Q: What surface does this minibinder cover on its target, the phosphohistidine phosphatase SixA from Succinivibrio?

The target sequence is: MRIIVMRHGEAIFCDDDRILSLTGQKEALDTAMQLKSFLGSVNRIICSPKTRAVQTANIVKSVLAESSDLDYLSDLTPSGDVDSVISYVEAVCKPDDTVLLVSHLPLVEYLSYEFVHMKRCSPSFKTACALVIDIEGRKTDFKRFITPFMAPVSYE

The starting binder, 66 residues long, is: FWREFRRAARKLARKPDLSPAEIREEVRAFVRAHGADVSDEEFEEMLHYMRRAFAYHQAMRRGVEF

The predicted pose of the binder on its target:
Amino acid sequence: MRIIVMRHGEAIFCDDDRILSLTGQKEALDTAMQLKSFLGSVNRIICSPKTRAVQTANIVKSVLAESSDLDYLSDLTPSGDVDSVISYVEAVCKPDDTVLLVSHLPLVEYLSYEFVHMKRCSPSFKTACALVIDIEGRKTDFKRFITPFMAPVSYE
Amino acid sequence: FWREFRRAARKLARKPDLSPAEIREEVRAFVRAHGADVSDEEFEEMLHYMRRAFAYHQAMRRGVEF
Repeated sequence: MRIIVMRHGEAIFCDDDRILSLTGQKEALDTAMQLKSFLGSVNRIICSPKTRAVQTANIVKSVLAESSDLDYLSDLTPSGDVDSVISYVEAVCKPDDTVLLVSHLPLVEYLSYEFVHMKRCSPSFKTACALVIDIEGRKTDFKRFITPFMAPVSYE
Repeated sequence: FWREFRRAARKLARKPDLSPAEIREEVRAFVRAHGADVSDEEFEEMLHYMRRAFAYHQAMRRGVEF
């Protein structure tokens, strides 16, 4: 299984909600293009129901997912339960799936630690950053950290 | 051990704030309670995790949105 843990793009306050800024849309698009270059496509997208995360997920879907609908998971919100997210992924995802999770701080850090069992420290997730993790038993590790408009960090 | 530590840290961080010294004592108490032998590097990683968990949850209590 391959997991992508992604933080939503830059958001601004608008009419009692936070929505993607124009910069946040460009960030999400750049990260999506870097993900496409590295891994081609995703076949499952699960996101926080917060507007800023849904908007981010839709931008990435437009680049990476040929026919995937968004799954919404309330435990991907900032106050969500990490263990519930892991249980959901294990229940609904197949071993050969490439899964995008679109979430927030602190969840993106907590998920990074859970997937690799503290083997590495979580990277610092600025908006629209994405961490690629390969899940293969004891060989589970970080593969690539993508920051918008920057060269990616590769792990080996 | 490590998953149980991360769960305990997140649960504790949802409670009232702790000082840096109090967080260090919570990590040390967890290690002792589980009879674990952790390296100095592993201990500092546990401490880093718990401190960040407190920082995030205290900010969210103050109304910060991430």

A: It covers a patch of helices and loops where the target's L105, P106, Y110, Y113 and M118 offer packing surfaces, alongside acidic D83, E109 and E114. Binder helices 1 and 3 lie across this patch, and the binder's tail reaches target R18, R52 and H104. All structures and binding effects here are computed estimates, untested by experiment.

Q: What comes of mutating the binder from W to F at position 2, E to D at position 65 and F to Y at position 66?

A: Predicted affinity is higher, so this variant becomes the incumbent, the best design so far. Binder F2 still rests on target M118, while D65 adds salt bridges to target R18 and R52. Binder Y66 picks up target P78 as binder M60 leaves it. The shorter acid may sit better between the arginines, though no mutation can be credited alone.

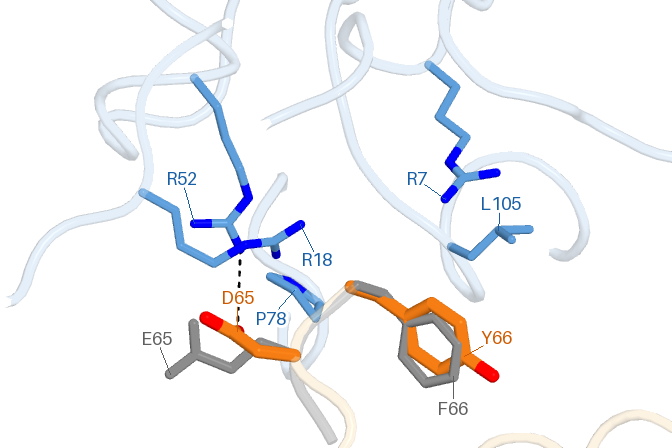
F to Y at position 66 and E to D at position 65 near target R18, R52 and P78, with old side chains gray, new ones orange and target residues blue. Only one of the repeated predictions is pictured each time, with dashes for its possible hydrogen bonds; the description keeps to bonds found in a majority of the models.

Q: What about Y to K at position 49 and H to W at position 57?

A: The calculation strongly disfavors the pair. In the incumbent, Y49 lies against target Y110, Y113 and M118, and H57 hydrogen-bonds to target Y110. The variant cannot be placed reliably, so its contacts are unknown, but lysine plausibly suits that largely nonpolar patch poorly.

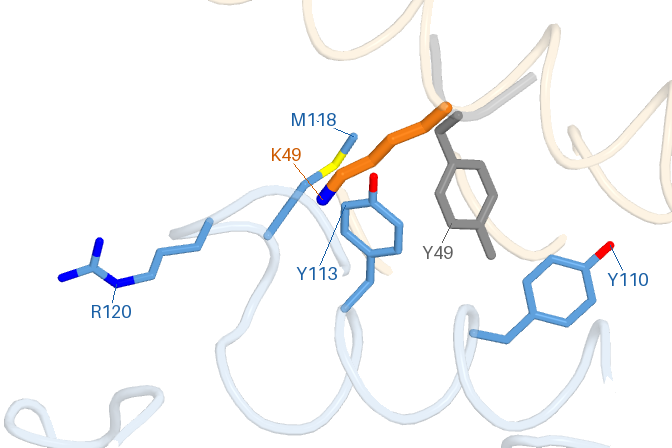
Y to K at position 49, overlaid on the earlier pose, near target Y110, Y113 and M118.

Q: And R to I at position 7, Y to F at position 56 and D to Y at position 65?

A: These are expected to reduce affinity greatly. Position 7 loses its salt bridge to target D83, position 56 its hydrogen bond to target E109, and position 65 its bridges to target R18 and R52. New packing on target F13 and a bridge from binder R3 to target D83 apparently cannot compensate.

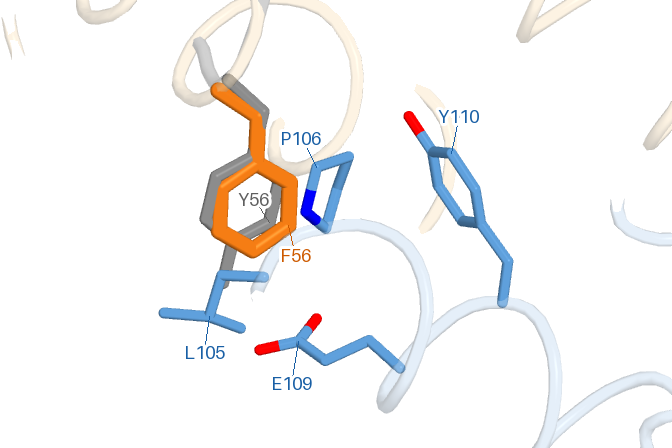
Y to F at position 56, beside target L105, P106 and E109.

Q: How do R to Q at position 10 and A to L at position 53 fare?

A: Predicted affinity is far lower. Both positions still touch target Y110, but neutral glutamine gives up target V82 and the salt bridges to D83 and E114. Binder H57 also loses its hydrogen bond to target Y110, perhaps because leucine crowds the ring.

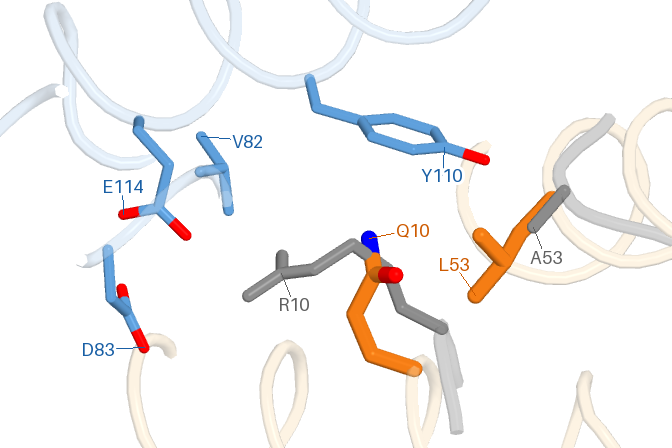
R to Q at position 10 and A to L at position 53, with target D83, Y110 and E114.

Q: What of A to V at position 53, D to W at position 65 and Y to V at position 66?

A: They are predicted to weaken binding sharply. Binder V53 stays against target Y110, but the tail loses its salt bridges and its backbone hydrogen bonds with target R18, R52 and H104. That site seems to need polar anchoring, which hydrophobic bulk cannot supply.

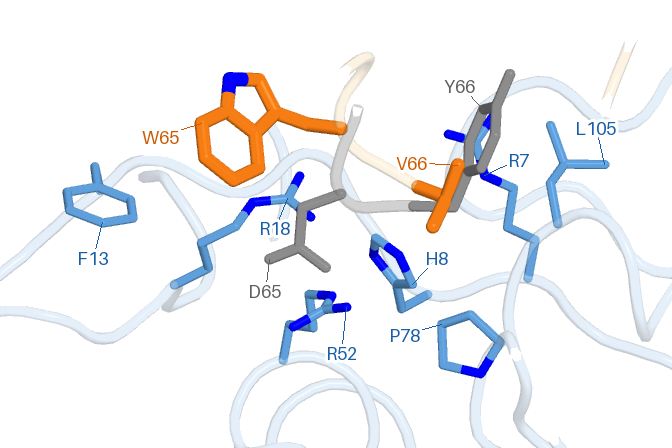
Y to V at position 66 and D to W at position 65, near target R18, R52 and L105.

Q: And R to M at position 6 with Y to F at position 66?

A: Predicted affinity is about the same, and the incumbent stays. Methionine loses the salt bridge to target E114 but keeps its packing and adds target Y113. Binder R3 takes over the bridge, possibly cushioning the loss. Binder F66 leaves target P78 while retaining its backbone hydrogen bonds.

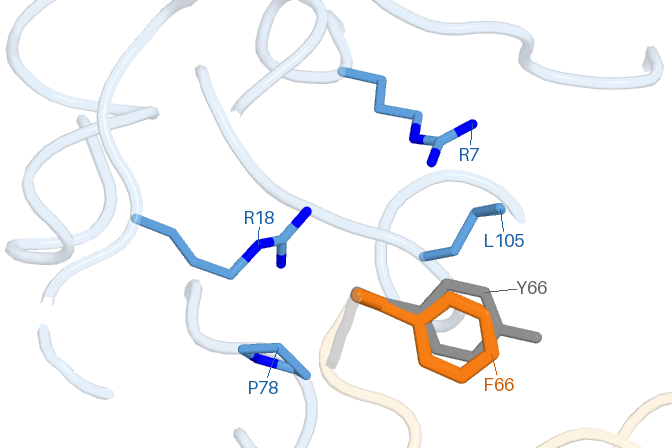
Y to F at position 66, near target P78 and L105.

Q: What happens with H to D at position 48, Y to F at position 49 and Y to W at position 56?

A: This variant is heavily disfavored by the calculation. Binder D48 finds no lasting partner where histidine grazed target Y113, binder F49 loses target M118, and binder W56 loses both packing and hydrogen bonding with target E109. The tyrosine hydroxyls may matter, although their effects are not separated.

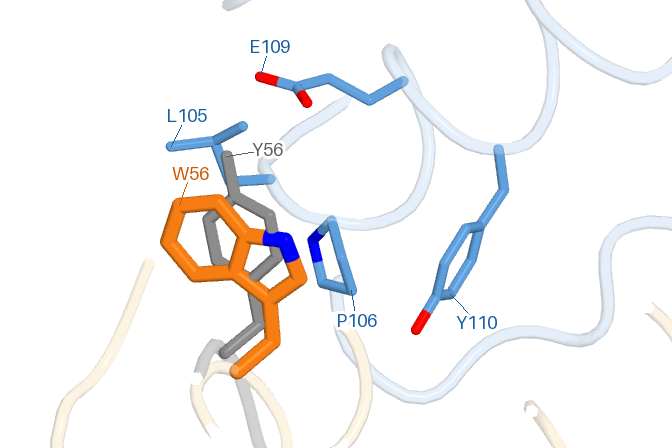
Y to W at position 56, beside target L105, P106 and E109.

Q: How about R to L at position 3, M to L at position 60 and D to E at position 65?

A: Predicted affinity is lower. Position 3 remains peripheral, and position 60 shifts from target P106 to P78, which binder Y66 no longer touches. Glutamate packs against target F13 but loses the bridges to target R18 and R52, suggesting that the acid's length matters as well as its charge.

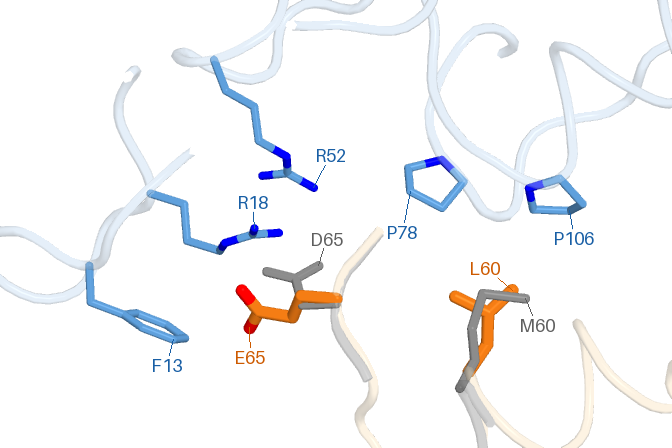
D to E at position 65 and M to L at position 60, with target R18, R52, P78 and P106.

Q: What does R to M at position 6 do alone?

A: It leaves predicted affinity essentially unchanged and is not carried forward. Methionine again trades the bridge to target E114 for contact with target Y113, and binder F5 reaches target M118. The extra packing may offset both that bridge and the hydrogen bonds lost by binder R14 and H57.

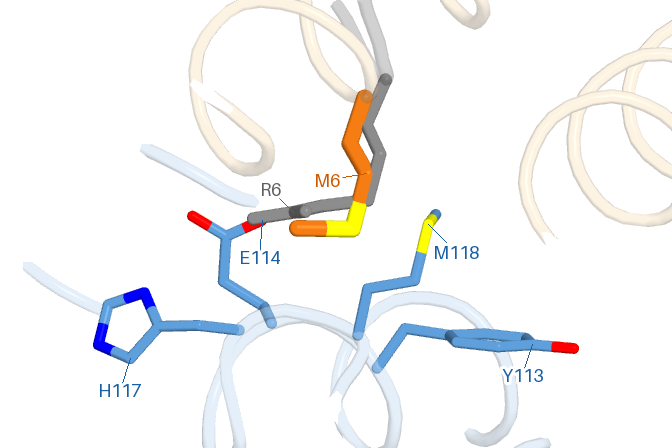
R to M at position 6, beside target Y113, E114 and M118.

Q: And H to W at position 48?

A: It is expected to reduce affinity. Tryptophan lies against target Y113, which histidine only brushes, but binder R6 and Y49 both lose target M118. The large ring seems to gain its contact at its neighbors' expense.

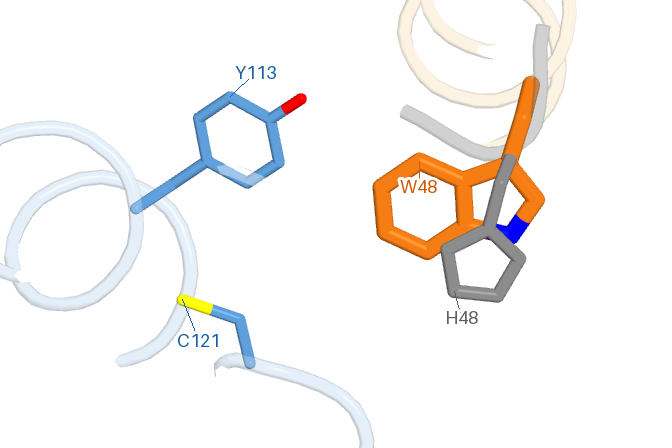
H to W at position 48, near target Y113 and C121.

Q: What about F to M at position 2, R to Q at position 3 and A to K at position 53?

A: Predicted affinity is much lower, and no trustworthy bound arrangement emerges. In the incumbent, F2 touches target M118, R3 is marginal and A53 sits against target Y110. A long, charged lysine may not fit alanine's place, but there are no dependable contacts to confirm that.

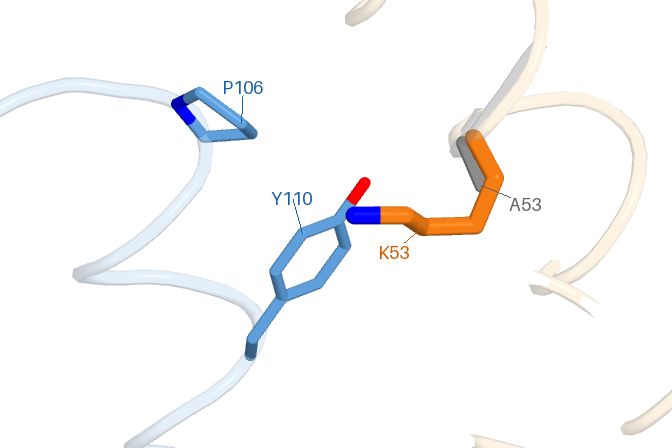
A to K at position 53, overlaid on the earlier pose, near target P106 and Y110.

Q: How do A to R at position 55 and H to E at position 57 fare?

A: The pair is favored by the calculation and becomes the incumbent. Binder E57 hydrogen-bonds to target Y110 as histidine does, and position 55 still has no stable partner. Binder M60 regains target P78, while binder R14 loses its bond to target S79 and binder D65 its packing on target R18. A carboxylate may accept the tyrosine's hydrogen bond better, but the contacts do not clearly explain the gain.

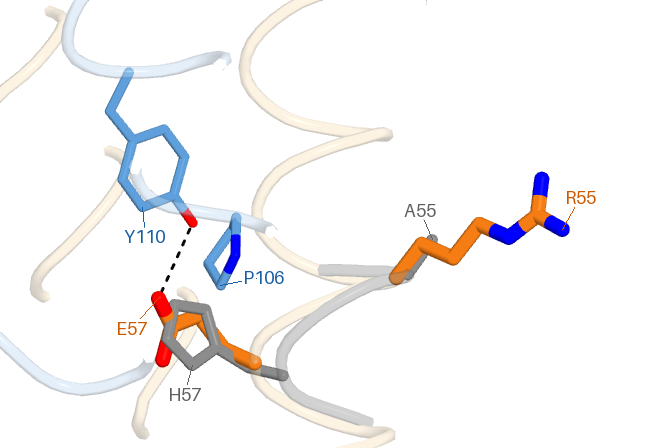
H to E at position 57 and A to R at position 55, with target P106 and Y110.

Q: And E to I at position 45?

A: This is predicted to strengthen binding, and it joins the incumbent. Glutamate scarcely reaches target M118, whereas isoleucine nestles against target M118, R120 and C121. Binder F5 and H48 gain packing on target M118 and C121 respectively, and binder R52 hydrogen-bonds to target S124. A branched nonpolar side chain probably helps helix 3 settle against this loop.

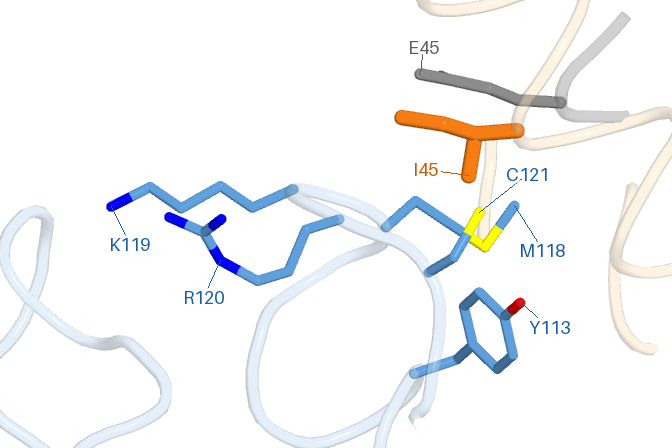
E to I at position 45, beside target M118, R120 and C121.

Q: What does Y to R at position 66 do?

A: The calculation disfavors it. Arginine keeps target L105 but loses P78 and the backbone hydrogen bonds with target R52 and H104. Binder D65 also loses its backbone bond with target R18. A positive charge near the target's arginines may unsettle the tail.

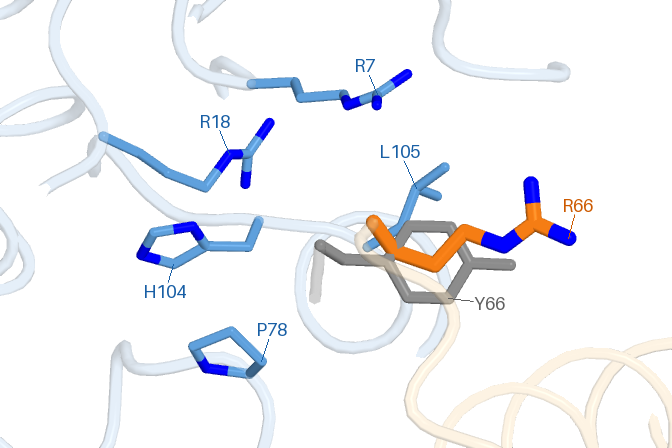
Y to R at position 66, near target R18, P78, H104 and L105.

Q: How about M to F at position 46?

A: Predicted affinity is far lower. Phenylalanine presses on target M118, which methionine hardly touches, but binder R6, R7 and R10 lose contacts with target M118, D83 and V82 respectively. Binder R3 and R6 bridge to target D83 instead, suggesting that the rigid ring displaces helix 1.

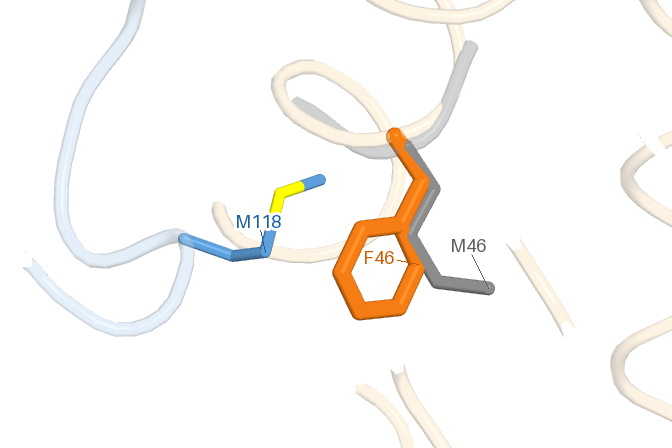
M to F at position 46, beside target M118.

Q: And R to D at position 7 with D to Q at position 65?

A: Together they are expected to reduce affinity substantially. Binder D7 puts negative charge beside target D83 in place of a salt bridge, and binder R10 loses both its bridges. Glutamine keeps the backbone bond with target R18 but cannot pair charges with target R18 and R52. Charge matching thus appears to suffer at both sites.

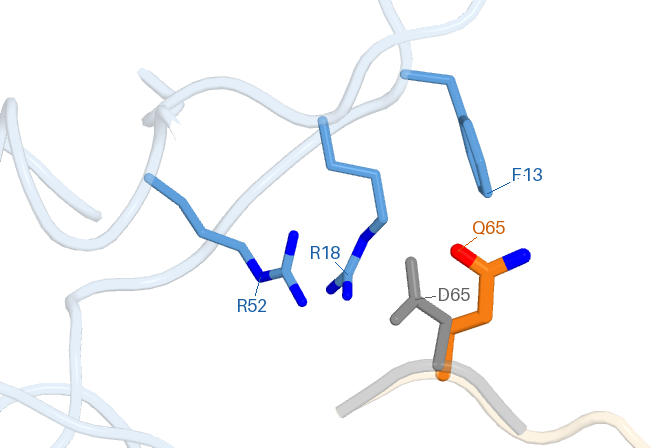
D to Q at position 65, near target F13, R18 and R52.

Q: What comes of R to Q at position 10, I to V at position 45 and D to E at position 65?

A: They are predicted to weaken binding. Valine preserves isoleucine's contacts and adds target Y113. The likelier cost lies in the salt bridges lost from position 10 to target D83 and E114, and from position 65 to target R18 and R52.

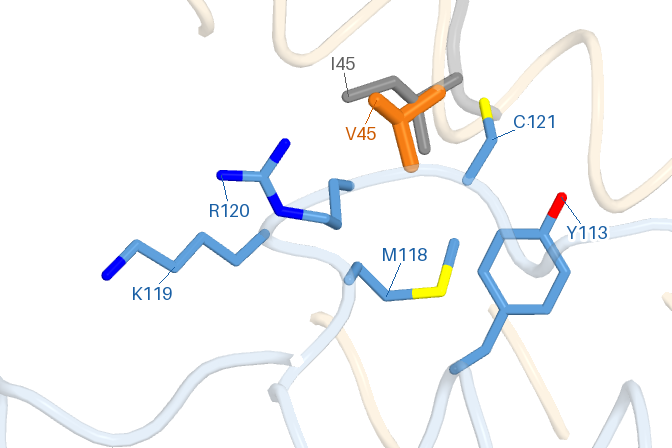
I to V at position 45, with target Y113, M118, R120 and C121.

Q: What about R to W at position 6?

A: It is strongly disfavored by the calculation. Tryptophan adds packing on target V82 and D83 and swaps the salt bridge to target E114 for a hydrogen bond. Meanwhile binder R10 loses target V82 and both its bridges. Since methionine is tolerated at position 6, the trouble is probably bulk that pushes binder R10 aside.

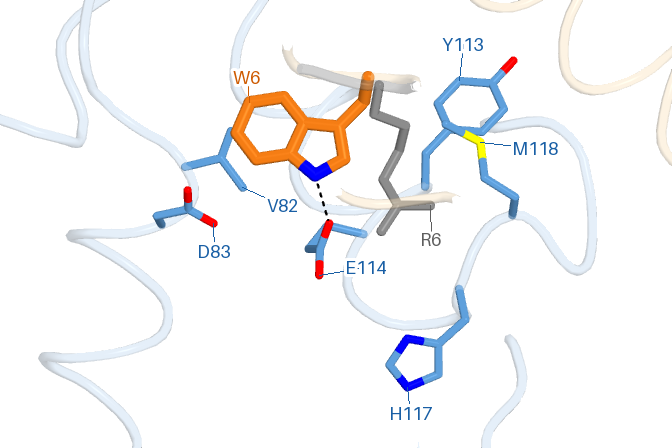
R to W at position 6, near target V82, D83, E114 and M118.

Q: And F to L at position 2, A to Y at position 53 and M to G at position 60?

A: Predicted affinity drops steeply. Binder L2 keeps target M118 and adds H117, and binder Y53 still meets target Y110, but glycine abandons target P78 and P106. Binder R7 also loses target D83. Crowding by tyrosine and a helix loosened by glycine could both contribute.

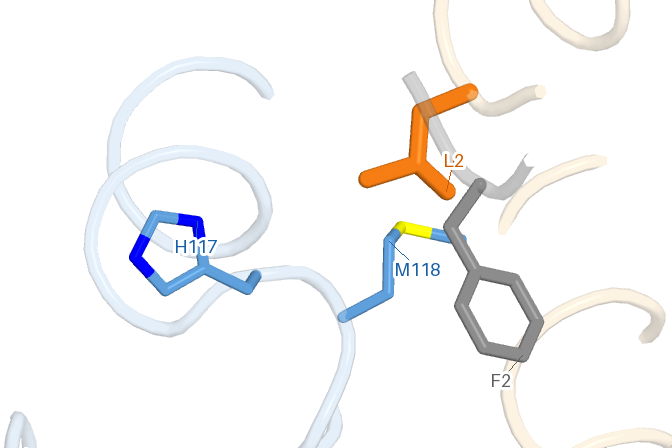
F to L at position 2, beside target H117 and M118.

Q: Which design comes out best overall?

A: The incumbent that adds isoleucine at position 45 does, with this sequence: FFREFRRAARKLARKPDLSPAEIREEVRAFVRAHGADVSDEEFEIMLHYMRRAFRYEQAMRRGVDY

Its differences from the start are F2, I45, R55, E57, D65 and Y66. Its predicted affinity is far higher, and its interface is modeled with confidence.

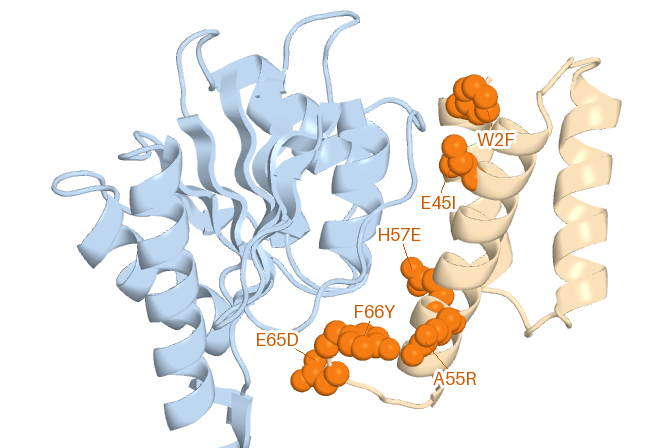
The final complex, with the target pale blue, the binder pale orange and side chains that differ from the start as orange spheres.

Q: So what does this target want from a binder?

A: The predictions favor a packed center flanked by matched charges. On helix 1, that means arginines at positions 7 and 10 facing target D83, with the latter also reaching target E114, while position 6 accepts arginine or methionine. In the tail, they favor aspartate at 65 for target R18 and R52, and tyrosine or phenylalanine at 66 against target L105.

On helix 3, the clearest evidence is for a branched hydrophobic residue, isoleucine, at 45 against the target's M118 loop. Variants with combined mutations also suggest keeping tyrosines at 49 and 56, a small residue at 53, a hydrogen-bond partner for target Y110 at 57, and methionine at 60 for the target's prolines.

The predictions argue against placing like charges beside target D83 or R18, and against large rings at binder positions 6, 46 and 48, which gain local contacts while their neighbors lose established ones.